User: The target is the chromosome partitioning protein ParB from Chloroflexota, possibly a single domain of it.

Target sequence: MEFTAAAAQRYAAAHQLEDWIHTYLTTGKWANEALSTGLKRQRRWWAGPLEVRLDALQRCTGPEPDQEFRVDPAGWERYVTQIEHNLTDPIQVPPLVVEYRAGILSIRDGNHRYEAMRRKGWDCCWVIIWYNTRRDYSLHRLACADS

Starting minibinder: MEVYRAYDRRGRVLVVLRDDEGTYYVVTRDYSVFVLDPNENVSYLASARSEREALRIAREYRALR

This is the structural model for those sequences.
Amino acid sequence: MEFTAAAAQRYAAAHQLEDWIHTYLTTGKWANEALSTGLKRQRRWWAGPLEVRLDALQRCTGPEPDQEFRVDPAGWERYVTQIEHNLTDPIQVPPLVVEYRAGILSIRDGNHRYEAMRRKGWDCCWVIIWYNTRRDYSLHRLACADS
Amino acid sequence: MEVYRAYDRRGRVLVVLRDDEGTYYVVTRDYSVFVLDPNENVSYLASARSEREALRIAREYRALR
Repeated sequence: MEFTAAAAQRYAAAHQLEDWIHTYLTTGKWANEALSTGLKRQRRWWAGPLEVRLDALQRCTGPEPDQEFRVDPAGWERYVTQIEHNLTDPIQVPPLVVEYRAGILSIRDGNHRYEAMRRKGWDCCWVIIWYNTRRDYSLHRLACADS
Repeated sequence: MEVYRAYDRRGRVLVVLRDDEGTYYVVTRDYSVFVLDPNENVSYLASARSEREALRIAREYRALR
């Protein structure tokens, strides 16, 4: 199975996006079983895959002092530069998995990929957004449609 | 399982759980729960509305493993 934004688009069109997300999180190269388990704790509402501006997103991990969870700078740099070297086409990269919470789009899977994209000078990327309530989903999707 | 408080590099209080396999569960001041495995891989688990809920989430996840 390929884990790309293009694949996510096909699964979304088939109404299988959530199944695709969990397969990606548990069997992809950058497996994130903790996120997969956490997502199953309650019903979520999903949007995407869709293109968003990089500056609309916020990492939750990284070497910076203000990160929600700060990580080792040397390890961070190794992974980011490896990914940066291999980035080619936005549609052929796994979408970032993003939480909408309190008006913020927090990257919960793909923090290294986001930074690599930023270094490449990309303006936009593909994301899949989850919402923790139907109200958040409705309000945020309406606000985006009115832009 | 041990529960203690630690300070991050900005001086903010974190709540830390450590299991008997060396996995850490970190609750941030915004009540996000992160899992740090023995190989120092960091994963987001879930967001909570309180420290108590965050600790419950961490403990439930540990029990599943």

Advisor: All the structures and changes in binding discussed here come from prediction, not measurement.

User: What does V26->L + F34->Y + I57->L + A58->F do to the binder?

Advisor: It ranks far lower, with no reliable placement on the target. In the starting binder, strand residues V26 and F34 both lie against target F69, and F34 also meets C60, T61 and E68. On the binder's helix, I57 rests against target R41, while A58 has no steady contact. The added bulk may disturb the interface or the fold, but no single swap can be blamed.

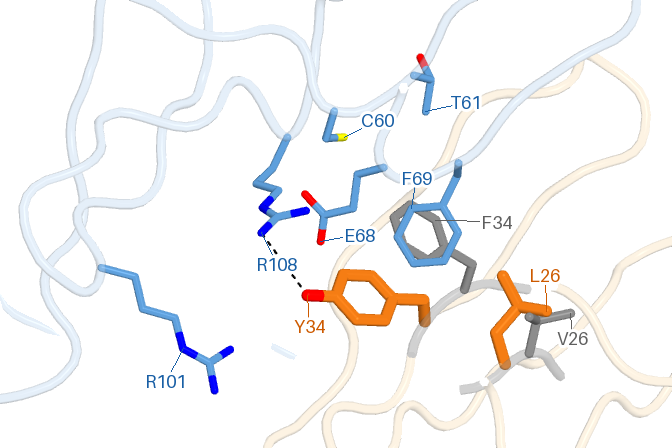
F34->Y and V26->L near target C60, E68 and F69, with old side chains gray, new ones orange and target residues blue. In every panel, a dashed line is a polar contact in that particular model; the text counts only contacts that most of the models share.

User: How about R9->K + F34->L + L45->A + E60->D?

Advisor: Computed binding drops sharply, and no dependable pose emerges. Loop residue R9 starts near target R70, and lysine keeps that like charge. The other swaps shrink contacting side chains: the F34 ring, strand residue L45 against target A34, and helix residue E60, which forms a salt bridge with target R41. Lost reach is a plausible cause.

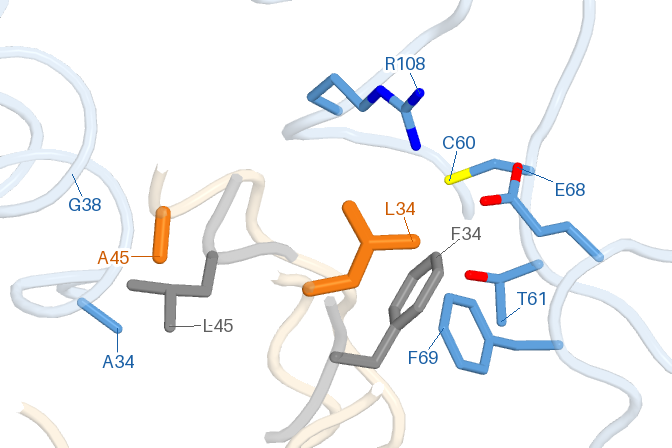
F34->L and L45->A with target A34, E68 and F69.

User: And F34->L + V35->S + L45->N + I57->E?

Advisor: This variant also ranks much lower and cannot be placed with confidence. Besides removing the ring at 34, it makes greasy positions polar: V35 and L45 beside target A34, and I57 against target R41. Glutamate could in principle pair with that arginine, but the set probably gives up too much hydrophobic surface.

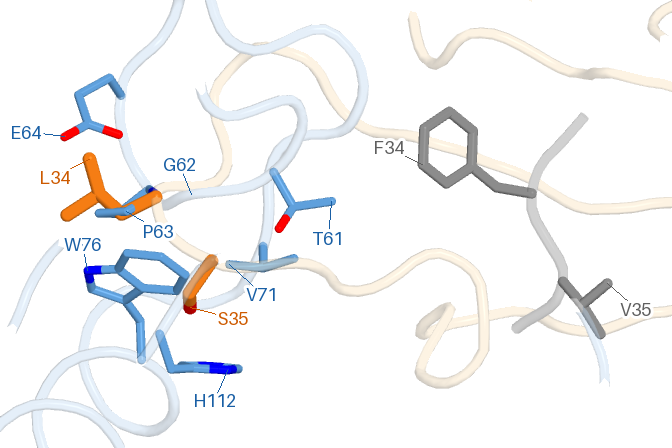
F34->L and V35->S laid onto the earlier pose, with target T61, V71 and W76.

User: What about V35->Y + S43->N + Y44->Q + I57->Q?

Advisor: It is predicted to weaken binding greatly, leaving the pose uncertain. Binder V35 and S43 only graze the target, but strand residue Y44 lies against target L35, R108 and W130 and makes a backbone hydrogen bond with L35. Glutamine cannot supply that broad aromatic face, which may matter, although I57 loses its hydrophobic side chain too.

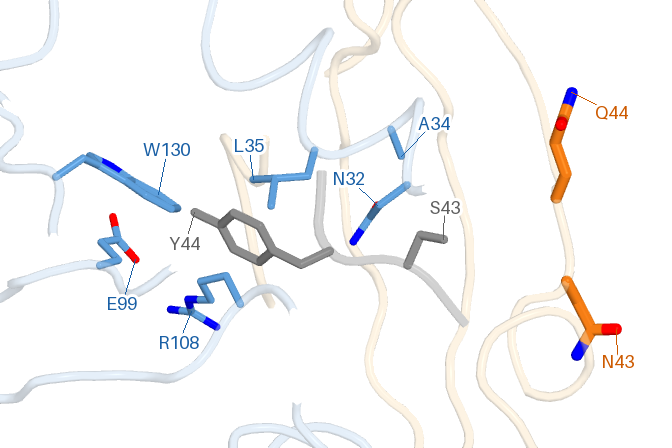
Y44->Q and S43->N laid onto the earlier pose, with target N32, L35, R108 and W130.

User: What happens with S43->M + L45->A + A46->S?

Advisor: Computed binding goes far down, again without a trustworthy pose. All three sit on the binder strand that carries Y44. S43 brushes target N32 and A34, and A46 brushes G38 and R41. Only L45 makes a firm contact, with target A34, so trimming it is a suspect, though unproven.

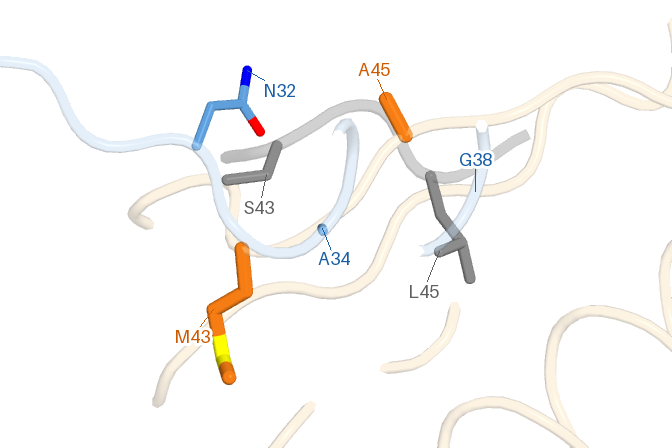
L45->A and S43->M laid onto the earlier pose, with target N32, A34 and G38.

User: How does V35->I + Y44->W + L64->D fare?

Advisor: It ranks about level, so the starting design remains the current lead. W44 keeps target L35, R108 and W130 and reaches G38 and L39, but loses the backbone hydrogen bond. I35 still grazes target A34, and helix residue D64 gives up a faint touch on T37. Elsewhere, binder S43 gains a hydrogen bond to target N32, while F34, L45 and S47 shed contacts. Gains and losses seem to cancel.

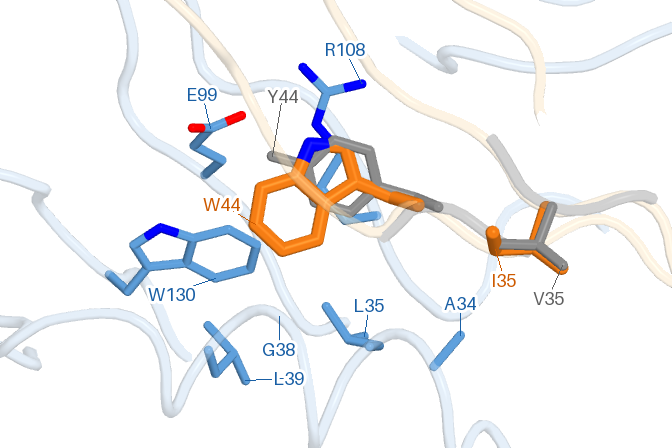
Y44->W and V35->I with target A34, L35, R108 and W130.

User: And E2->R + F34->Y + Y44->F?

Advisor: Computed binding is essentially unchanged, and nothing is kept. Binder position 2 stays clear of the target. F44 retains the tyrosine's contacts, suggesting the hydroxyl is dispensable. Y34 adds hydrogen bonds to target E68 and R108 but leaves T61, and binder T28 loses its own bond to E68. Tyrosine at 34 therefore seems tolerable, and unlikely alone to explain the first variant's fall.

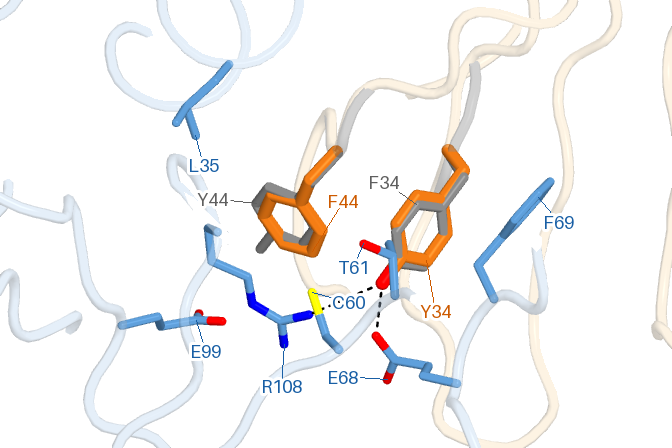
Y44->F and F34->Y with target L35, E68, F69 and R108.

User: What does E40->G do alone?

Advisor: It ranks higher and becomes the current lead. The contacts do not explain this: neither residue at this binder strand position steadily touches the target, and binder S47 and A48 actually lose hydrogen bonds to target R101. Glycine may allow a more comfortable backbone shape, but that is conjecture.

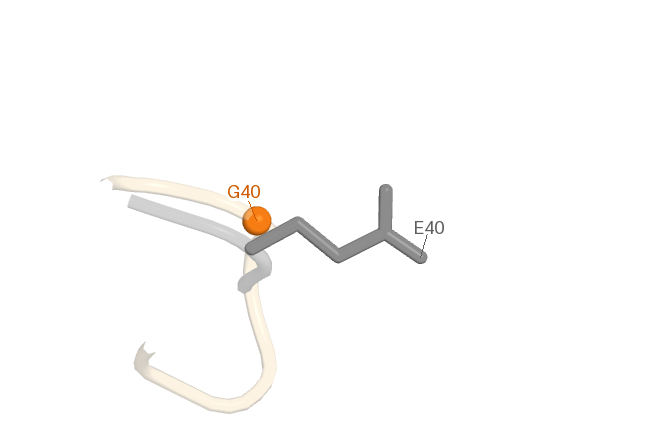
E40->G, with no target residue close enough to be drawn.

User: What about R56->E?

Advisor: The ranking holds steady, so the current lead keeps R56. That helix arginine sits near target R41, a like charge. Glutamate removes the possible repulsion but forms no steady contact, suggesting that this pairing costs little.

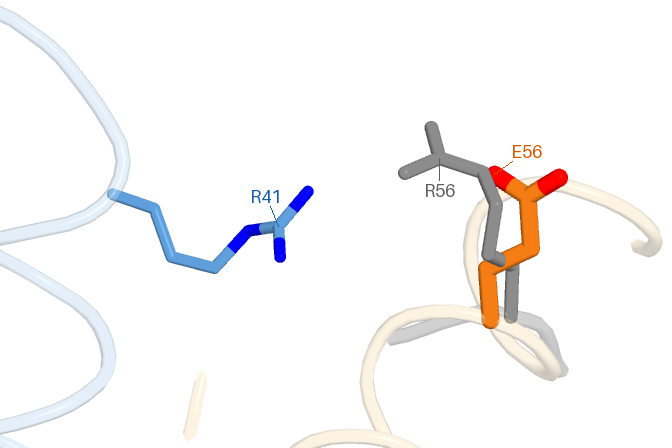
R56->E with target R41.

User: And D30->L + S32->K + S47->H?

Advisor: The set is predicted to weaken binding substantially. Binder strand residue S32 hydrogen-bonds to target E68, R101 and R108 in the current lead. K32 trades those bonds for a salt bridge to E68 and puts positive charge beside R108. Loop residue L30 loses the backbone bond to target R101, along with an unfavorable closeness to E68, and H47 bonds to R101 instead of E99. Binder T28 also leaves target E68, and Y44 loses side-chain contact with L35. A small hydroxyl may suit this mixed-charge patch better than lysine.

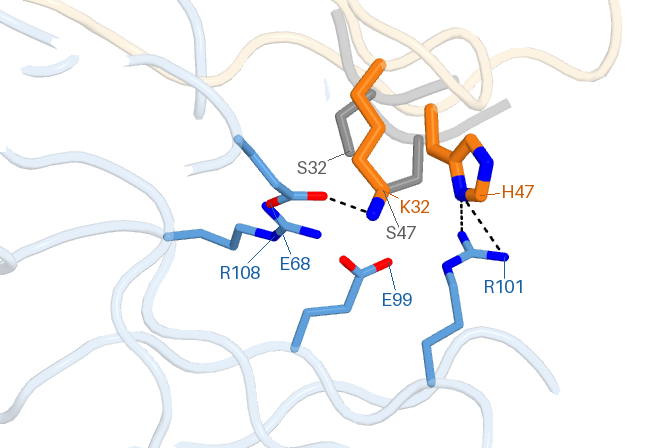
S32->K and S47->H with target E68, E99, R101 and R108.

User: How does R10->S + V13->P + E21->R + R62->A compare?

Advisor: Computed binding goes up, and all four swaps enter the current lead. Only binder position 10 touches the target. There, the loop arginine lay against target D66, whereas serine hydrogen-bonds to the P65 backbone and to R70. Binder R9 now lies along target R70 and bonds to its backbone, and R12 bonds to the Q67 backbone, while T28 and D30 withdraw from E68. Serine plausibly lets the loop settle closer, though the other swaps may contribute.

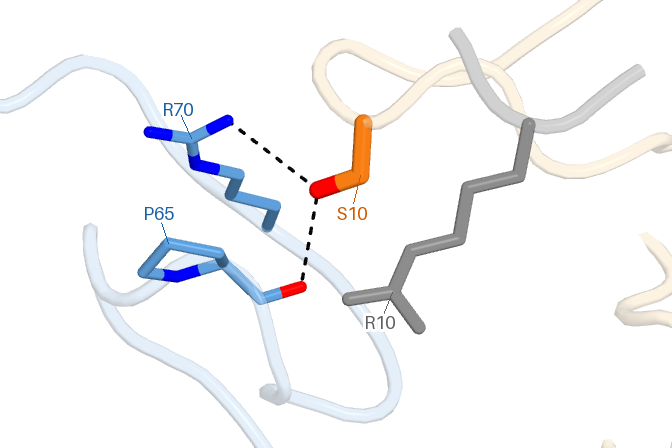
R10->S with target P65 and R70, the old binder laid onto the new pose.

User: What about R9->F + R12->F + Y44->F + Y61->F?

Advisor: This one ranks lower. F9 still touches target R70 but loses the backbone bond and the arginine's salt bridge to D72. F12, on a strand, cannot donate the hydrogen bond to target Q67. F44 keeps its contacts, as does helix residue F61 with target A34 and T37, so the lost arginines are the likelier cause.

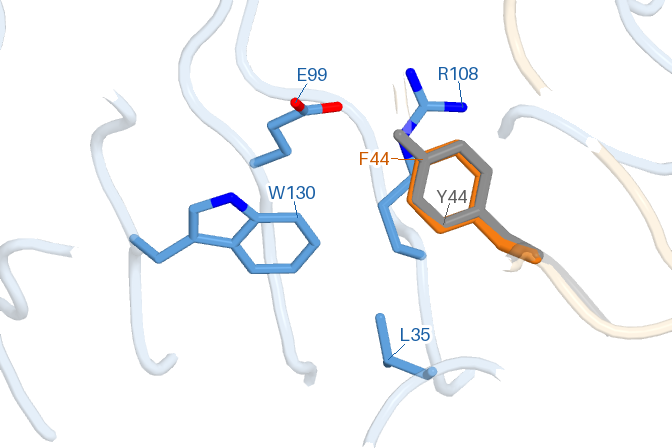
Y44->F with target L35, R108 and W130.

User: And S10->Y + R12->Q + F34->Y + L45->F?

Advisor: Computed binding goes down. Y34 adds hydrogen bonds to target E68 and R108, and F45 spreads from A34 onto T37, G38 and R41. However, Y10 merely leans on target R70 without the serine's bonds, Q12 loses the bond to Q67, and binder R9 lets go of R70. Extra contact elsewhere apparently fails to make up for loosening this loop.

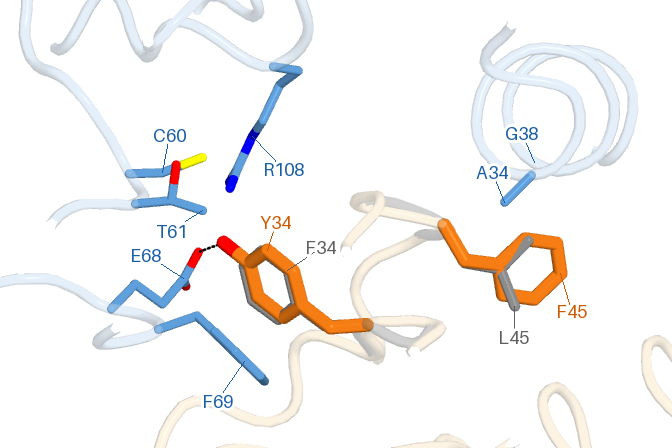
F34->Y and L45->F with target A34, E68, F69 and R108.

User: What comes of R9->I + R12->K + L45->M + E60->N?

Advisor: It ranks far below the current lead. I9 keeps only nonpolar contact with target R70, K12 loses the bond to Q67, and neutral N60 drops the salt bridge to R41. M45 adds target T37, but binder S10 loses its bond to R70 and Y44 its backbone bond to L35. Losing polar anchors on both sides of the interface probably explains the size of the fall.

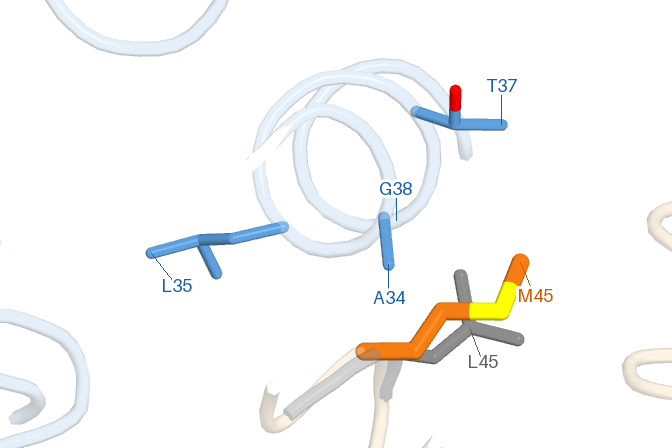
L45->M with target A34, L35, T37 and G38.

User: How about R9->S + V42->M + Y44->R + Y61->F?

Advisor: The prediction is much weaker binding, with no credible pose. Serine probably cannot match R9's reach to target D72, methionine lengthens strand residue V42 against target F69, and R44 replaces a ring with positive charge where target R108 lies. F61 kept its contacts earlier, making it a less likely culprit.

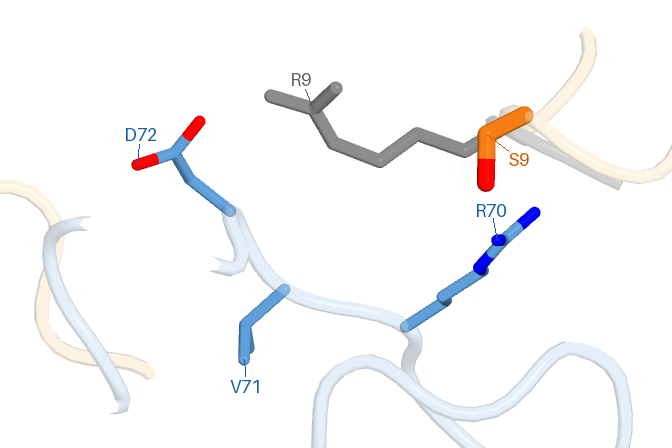
R9->S laid onto the earlier pose, with target R70, V71 and D72.

User: And Y44->R + L45->R + A46->P + E60->D?

Advisor: The ranking falls steeply, and the binder finds no settled placement. The new arginines replace side chains that met target R108, W130 and A34, in a region already carrying positive charge. Proline at 46 removes a backbone hydrogen-bond donor and may distort the strand, while D60 shortens the partner of target R41. Any of these could contribute.

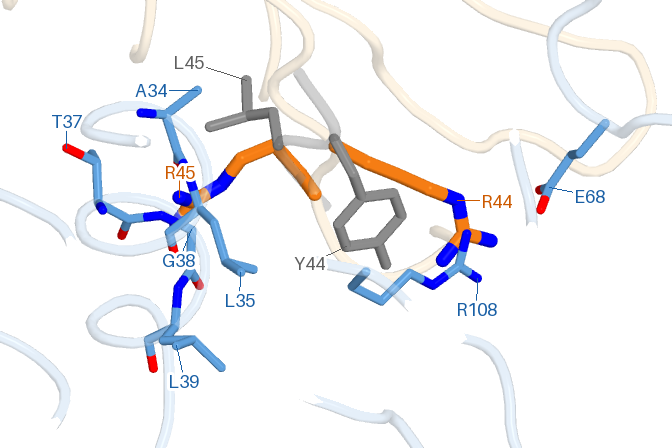
Y44->R and L45->R laid onto the earlier pose, with target A34, L35 and R108.

User: What does L14->I + T28->M + S47->R do?

Advisor: It is predicted to strengthen binding and becomes the current lead. Strand residue T28 only skimmed target E68, whereas M28 reaches F69, joining binder V26, F34 and V42 around that ring. R47 lies against target R101, which serine only brushed; arginines can stack despite their like charges. I14 makes no steady contact. Binder R9 gains target V71 and S43 bonds to N32, while F34 leaves T61 and Y44 loses side-chain contact with L35. Better burial of F69 is a plausible reason, but no swap is isolated.

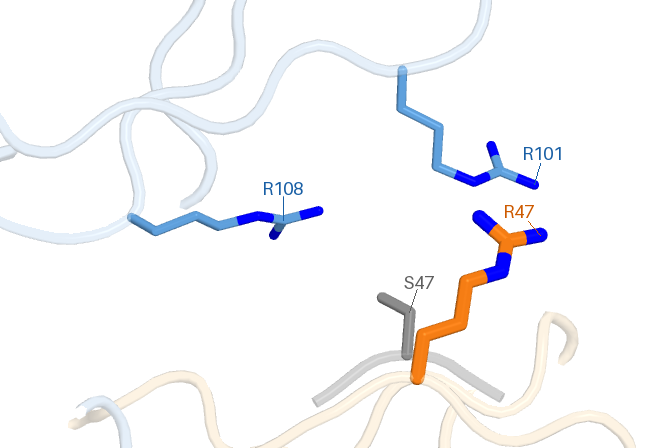
S47->R with target R101 and R108.

User: What about R9->H + L36->M + I57->K?

Advisor: Computed binding falls a long way, and the pose becomes unreliable. Histidine is shorter than R9, which runs along target R70, V71 and D72. Strand residue L36 only skims target F69. K57 puts positive charge where isoleucine rested against target R41, so repulsion may add to the damage.

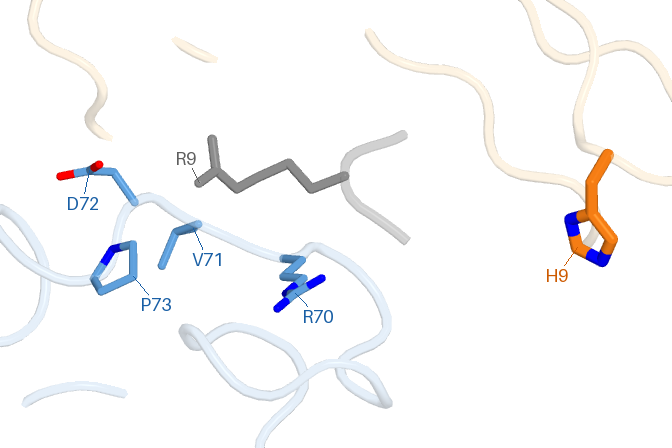
R9->H laid onto the earlier pose, with target R70, V71 and D72.

User: And D30->T + V42->F + Y44->S + E60->A?

Advisor: It ranks much lower, with no convincing pose. T30 removes a like charge near target E68, but F42 may crowd F69, S44 lacks the ring that met R108 and W130, and A60 cannot form the salt bridge to R41.

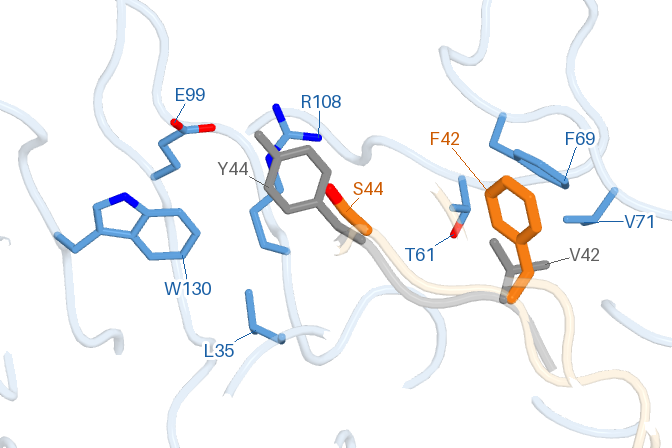
V42->F and Y44->S laid onto the earlier pose, with target L35, F69, R108 and W130.

User: Which design comes out best, and what does this target want?

Advisor: The best carries R10->S + V13->P + L14->I + E21->R + T28->M + E40->G + S47->R + R62->A. It ranks far above the start, with a confidently predicted interface.

Its sequence: MEVYRAYDRSGRPIVVLRDDRGTYYVVMRDYSVFVLDPNGNVSYLARARSEREALRIAREYAALR

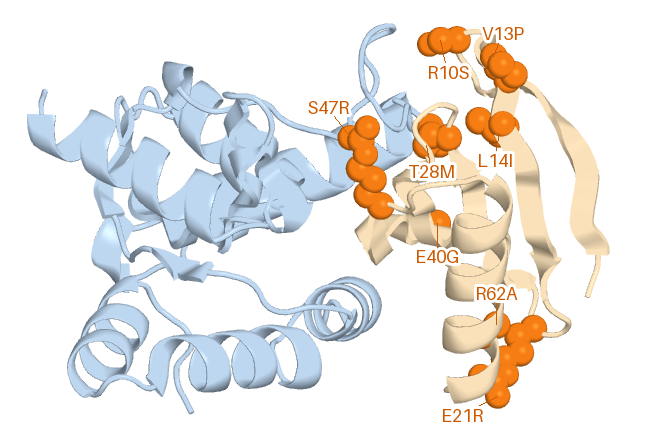
The whole final complex, with the target pale blue, the binder pale orange and the changed side chains as orange spheres.

The predictions favor hydrophobic side chains around target F69, supplied by binder V26, M28, V42 and an aromatic ring at 34. They favor another aromatic at binder 44, against target R108 and W130, where tyrosine, phenylalanine and tryptophan all appear tolerated. Along target P65 to D72, they prefer binder R9, a small hydrogen-bonding S10, and R12. Binder S32 suits target E68, and R47 is accepted against R101. At the target helix from A34 to R41, they favor binder L45, I57 and Y61 for nonpolar contact, with E60 reaching R41. Glycine at binder 40 is favored without any direct contact.

Variants rank lower when they remove the ring at binder 34 or 44, replace R9, R12, L45 or I57, shorten or neutralize E60, or put lysine at 32. Those swaps always come in groups, so they are patterns to avoid, with the cost of each one still uncertain.